Engineer: The target is an ErfK/YbiS/YcfS/YnhG family protein from Hyphomicrobiales.

Target sequence: MLPAAPIQRRRSSAKLVVRALNAASQRGYLVFGPFRVPCALGRGGVKALKREGDMATPRGRFRLRGVVYNSDRGTRPRTALMLRRLRRTDGWCDTPSDRNYNRFVSLPYPKSAERLWREDAVYDIIIVLGYNDVPRIRNRGSAIFIHLARPGFLPTEGCVALRGGDLLRVLQAATRRSEIIIEI

Starting minibinder: MKEEEILKKMTKEQLDEFAKNAGYKDALEALEDDPYTFLAFLGGGPEDEEDLEKLKKIVKEIAEER

This is the structural model for those sequences.
């Protein structure tokens, strides 16, 4: 099978919809195309107006900005999204007062930043979501990704977590125009 | 301005390779389509609208070189 032409990558506009049972739910389903797959959600449930540190998954509509993958532990995923290899020095700043709030930073960093190269596998593939990223609003939350689920679909700190196969399926379906809708 | 310094060290070939990886013809097409996302994935990305325009200019100059 020949690789997809550039125009074919732009023709698929996958709509991704996460549905939680209610605002307190720490699990839900992601619907895209013919698929309905389980996902883990934030320990704080689903909130329309989340804040930094509340562990909630944000309600709303967000762009799929791009993909980060750990080339030390996996192969490059097939996707039309913008793609970056994870570096051991990659961080994500979660300090609301910082100039780089909710952005990639290089570690070591003088303010609080999450290390993206983790010992566990949950960040081996990340889809960066366009939550609170342009413009950024201090303390409205940061680091909202789609990433790999822990065994047992344990709750996240606000991200949406999928099984590896389902995440790869999302990546194959996504385009640069794709969005995720998170609702109750 | 660390982001500006990082971007100024990139070559046209590096920018175009990154853009082609995302299905664009070249970096100029990527900047035209979604400059925020392109810049953010190259580095830390712009802080605000003024910074976005500044970083766009830097990257565009490099992308237009032969």

Analyst: All structures and outcomes here are computed predictions, not measurements.

Engineer: Say what p.Leu42Pro does to the interaction with the target.

Analyst: It loosens the predicted interaction greatly, leaving no reliable pose. Binder Leu42 only grazes target Arg84, but it sits in helix 4, whose Tyr36, Thr37 and Phe41 lie against the target. Proline cannot donate a backbone hydrogen bond, so it probably distorts that helix.

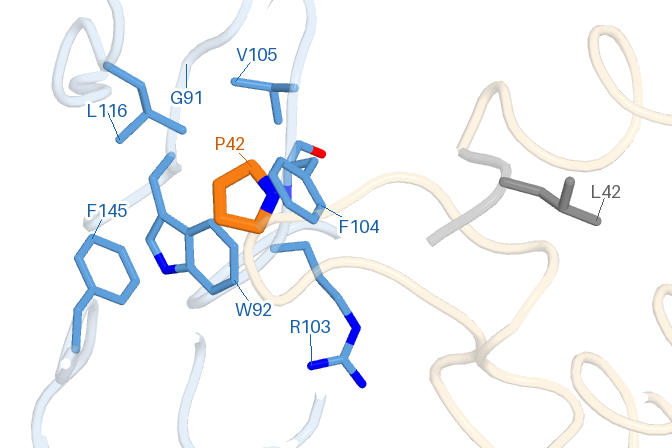
The p.Leu42Pro variant overlaid on the earlier pose near target Trp92, Arg103 and Phe104, with the old side chain gray, the new one orange and target residues blue. In every panel, a dashed line is a polar contact in that particular model; the discussion ignores those that don't recur across predictions.

Engineer: If the working design acquires p.Tyr36Arg, which way does binding move?

Analyst: Downward, most likely, with no dependable pose predicted. In helix 4, Tyr36 rests against target Arg65, Arg103, Asp133 and Val134 and hydrogen-bonds to Arg103. The edit removes its ring and brings a positive charge beside those arginines, which may repel it.

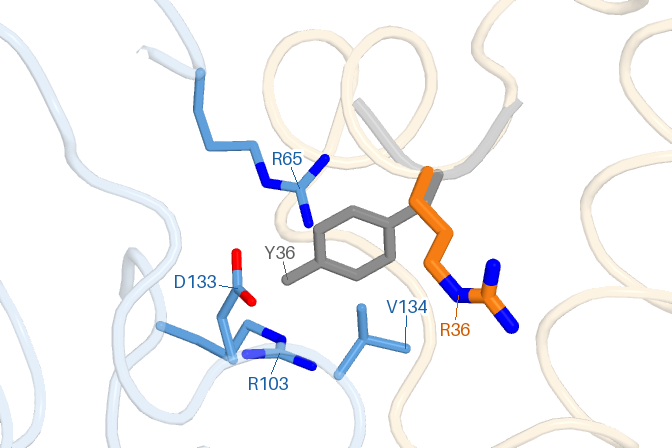
The p.Tyr36Arg variant overlaid on the earlier pose, with target Arg65, Arg103, Asp133 and Val134.

Engineer: Would the p.Asp51Glu variant bind less well than the working design?

Analyst: No, it is predicted to bind better, and it becomes the working design. Glutamate keeps the charge, reaches farther and generally suits a helix better. Neither residue makes steady target contact from this spot in helix 5, though, so the contacts don't explain the gain.

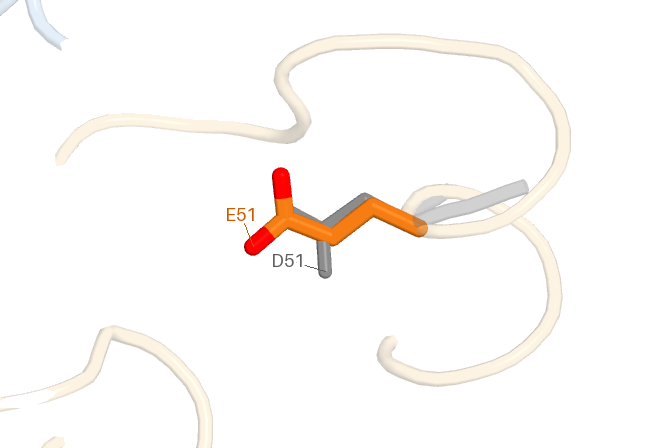
The p.Asp51Glu site, with no target residue close enough to draw.

Engineer: What does p.Phe18Leu do to affinity?

Analyst: It reduces predicted affinity, even though binder Asp33 gains a salt bridge to target Arg176. Both side chains lie against target Met82 from helix 2. The smaller leucine may fill that space less well or give the binder's own core less support.

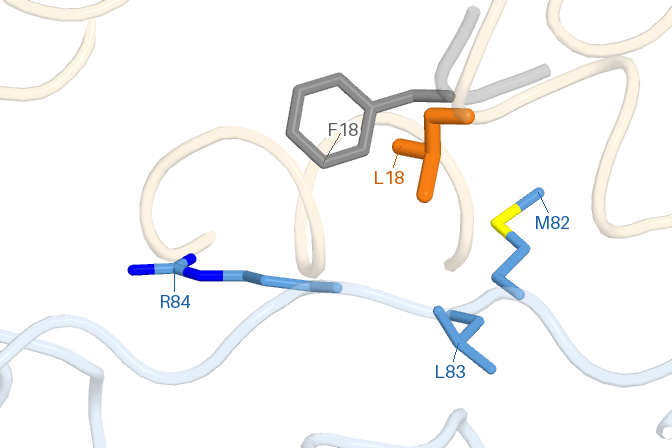
The p.Phe18Leu site beside target Met82, Leu83 and Arg84.

Engineer: Verdict on p.Asp33Lys?

Analyst: Strongly detrimental in the prediction, which finds no convincing pose. Asp33, in helix 3, forms a salt bridge with target Arg177. Reversing its charge presumably turns that attraction into repulsion.

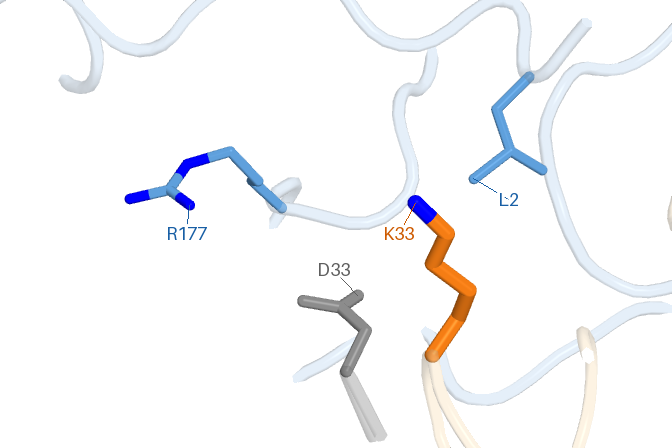
The p.Asp33Lys site with target Leu2 and Arg177.

Engineer: How's binding affected by p.Gly45Ser?

Analyst: Negatively, as modelled. Loop residue Gly45 just brushes target Arg103, while serine settles against it. Binder Asn21 gains a hydrogen bond to the backbone of target Leu81, but Gly44 loses its backbone bond to Arg103, and Tyr36 loses contact with target Arg65 and its bond to the Asp133 backbone. The loop may need glycine's flexibility.

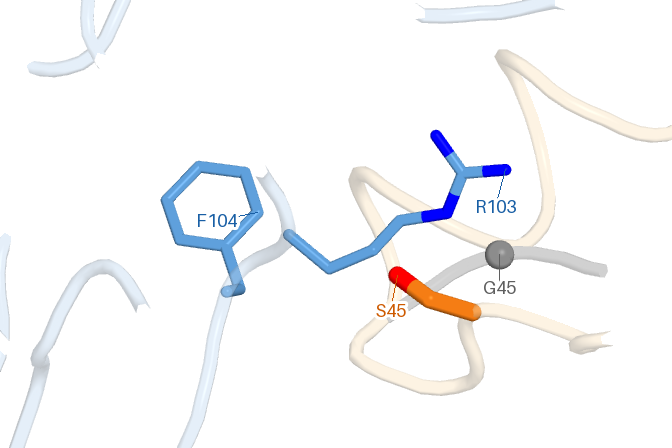
The p.Gly45Ser site beside target Arg103 and Phe104.

Engineer: Tell me what p.Asn21Lys does to the interaction.

Analyst: It loosens the modelled interaction. Asn21, in helix 2, leans on target Arg76 and hydrogen-bonds to it, whereas lysine holds on only through its backbone. Elsewhere, binder Asp33 pairs with target Arg176, and Tyr36 loses its bond to target Asp133. A positive side chain probably sits poorly beside Arg76.

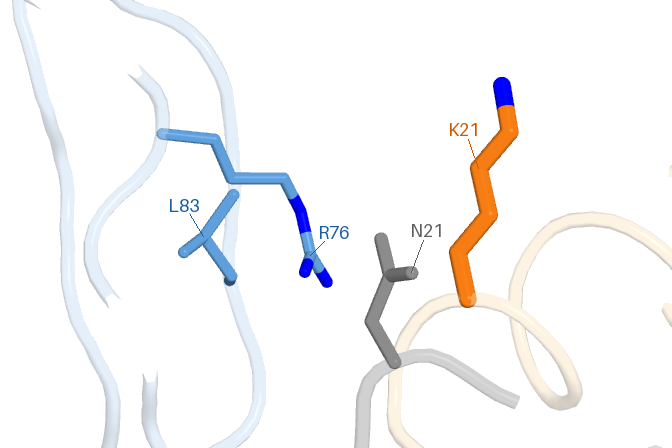
The p.Asn21Lys site with target Arg76 and Leu83.

Engineer: Suppose the working design acquires p.Asp34Gly. Where does binding go?

Analyst: Sharply downward, most likely, and the model cannot place the binder with confidence. From the loop before helix 4, Asp34 forms salt bridges with target Arg63 and Arg65. Glycine offers them no charge and may also slacken the loop.

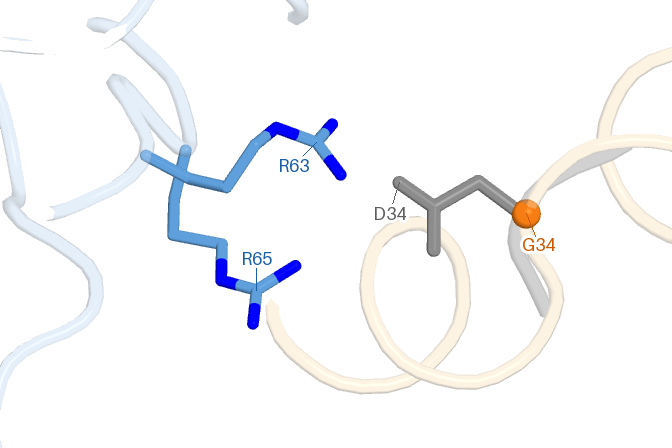
The p.Asp34Gly variant overlaid on the earlier pose, with target Arg63 and Arg65.

Engineer: Would p.Thr37Arg bind less well than the working design?

Analyst: Yes, far less well by prediction, with no trustworthy pose. Thr37, in helix 4, nestles against target Arg65 and hydrogen-bonds to it. Arginine is probably too long for that space, and its charge matches its neighbor's.

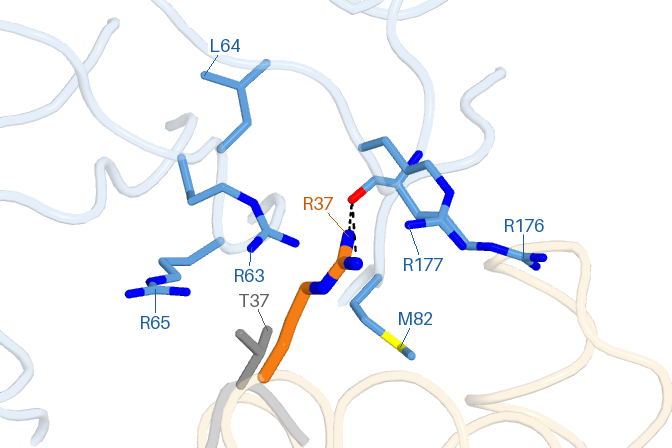
The p.Thr37Arg site among target Arg63, Arg65, Met82, Arg176 and Arg177.

Engineer: And what does p.Asn21Phe do to affinity?

Analyst: It raises predicted affinity greatly and joins the working design. Where asparagine engages target Arg76, phenylalanine keeps a backbone hydrogen bond to it and spreads across target Tyr69, Leu83, Arg84 and Arg85. Binder Phe41 gains contact with Leu83 but leaves target Arg65, while Thr37 and Tyr36 lose their hydrogen bonds to Arg65 and Asp133, respectively. The new packing apparently outweighs those losses. Unlike lysine, an uncharged ring can lie along arginine side chains without repulsion.

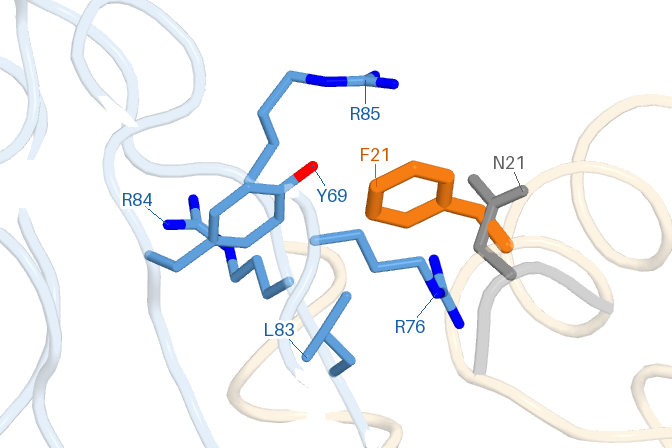
The p.Asn21Phe site, with the old binder overlaid on the new pose, beside target Tyr69, Arg76, Leu83, Arg84 and Arg85.

Engineer: Your verdict on p.Ala40Leu?

Analyst: Beneficial, as computed, so it carries forward too. Ala40, in helix 4, scarcely reaches target Phe104, while leucine fits against Trp92, Arg103 and Phe104. It seems to fill an underused, largely aromatic patch. Binder Phe41 also picks up target Val68, and binder Glu49 meets target Val134.

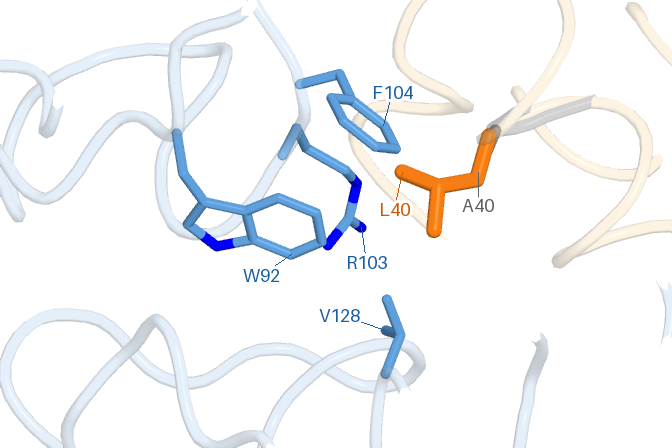
The p.Ala40Leu site with target Trp92, Arg103, Phe104 and Val128.

Engineer: How is binding affected by p.Pro46Leu?

Analyst: Very negatively, in the model. Both residues bond to target Arg103 through the loop backbone, so the visible changes lie elsewhere. Binder Ala22 loses its backbone bond with target Leu83, Asp33 stops resting on target Arg176, and Phe41 trades Leu83 for target Val128. Proline's rigidity may help seat the whole binder.

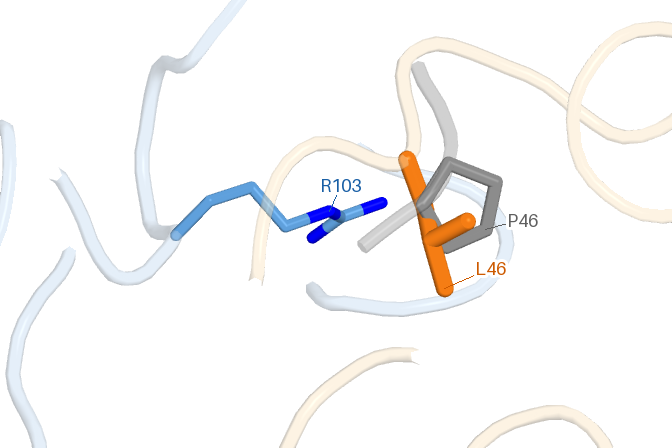
The p.Pro46Leu site beside target Arg103.

Engineer: Say what p.Ala22Leu does to the interaction.

Analyst: It loosens the predicted interaction severely, and no credible pose emerges. Ala22, in helix 2, lies close enough to target Leu83 for their backbones to hydrogen-bond. A bulkier side chain probably prevents that close approach.

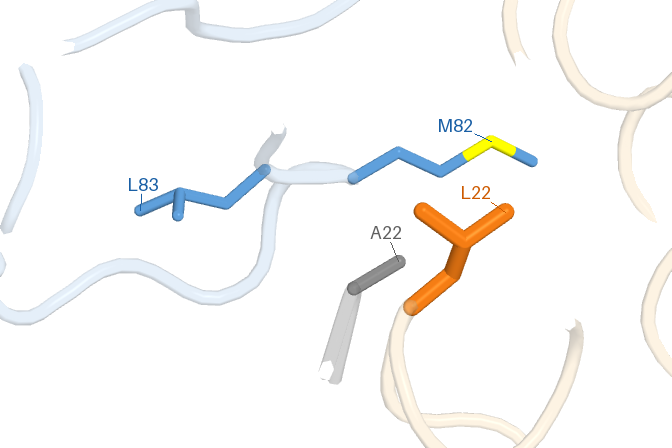
The p.Ala22Leu site beside target Met82 and Leu83.

Engineer: If the working design takes on p.Ala30Leu, which direction does binding move?

Analyst: Downward, the model suggests. Ala30, in helix 3, hardly meets target Met82, and leucine makes fuller contact. But binder Phe38 loses Met82, Phe18 loses target Arg84, and Glu49 loses target Val134. The added bulk appears to displace existing packing.

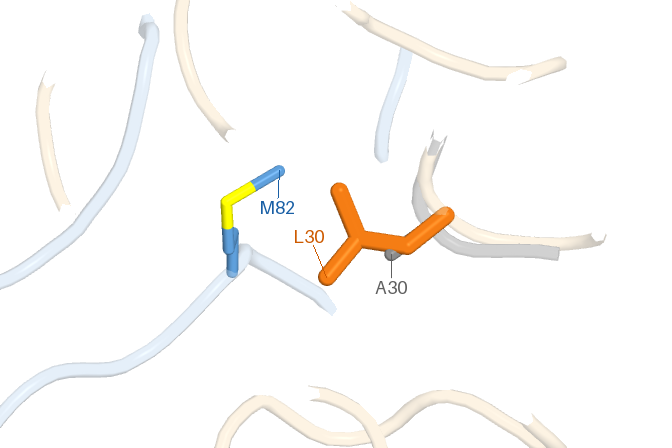
The p.Ala30Leu site beside target Met82.

Engineer: Would the p.Glu47Asp variant bind less well?

Analyst: Yes, it is predicted to bind less well. Loop residue Glu47 lies along target Arg99 and forms a salt bridge with it. The shorter aspartate turns to target Arg136, making a salt bridge and a backbone hydrogen bond. Binder Gly45 gains a backbone bond to target Arg103, but Glu49 loses target Val134, and Glu51 loses the bridge it has by now formed with Arg99. Glutamate's reach seems to matter as well as its charge.

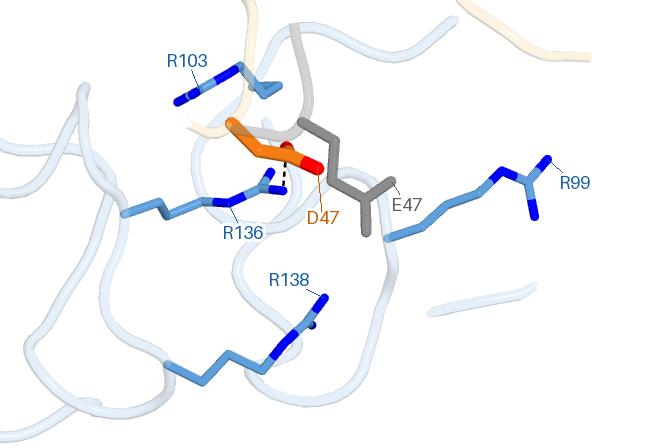
The p.Glu47Asp site among target Arg99, Arg103, Arg136 and Arg138.

Engineer: Which design comes out best overall?

Analyst: The one carrying p.Asn21Phe/p.Ala40Leu/p.Asp51Glu. It is predicted to bind far better than the start, and its modelled interface is confident.

Final sequence: MKEEEILKKMTKEQLDEFAKFAGYKDALEALEDDPYTFLLFLGGGPEDEEELEKLKKIVKEIAEER

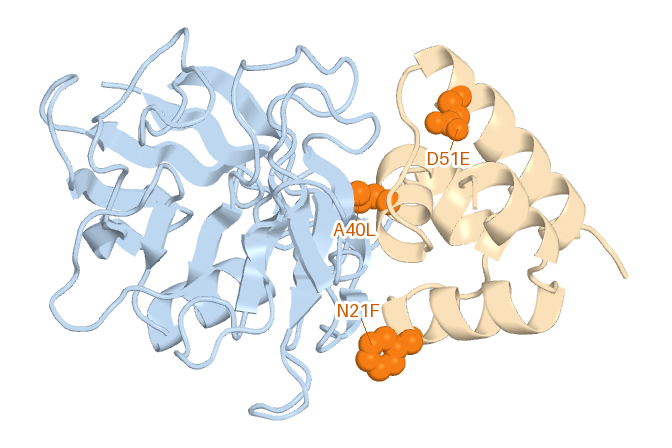
The whole final complex, with the target pale blue, the binder pale orange and the side chains that differ from the start as orange spheres.

Engineer: So what does this target want from a binder?

Analyst: The predictions favor acidic side chains facing its arginines: binder Asp33 at target Arg177, Asp34 at Arg63 and Arg65, and Glu47 and Glu51 near Arg99.

They also favor large, uncharged side chains where there is room: binder Phe21 over target Tyr69 and Leu83 through Arg85, Leu40 against Trp92 and Phe104, Tyr36 between Arg65 and Arg103, and Phe18 beside Arg84. Binder Tyr24, Phe38 and Phe41 cover target Met82, though no step tests them.

They disfavor positive charge at binder positions 21, 33, 36 and 37, leucine's bulk in place of Ala22 or Ala30, and proline at position 42 in helix 4. They also favor keeping Gly45 and Pro46, which probably shape the loop beside target Arg103.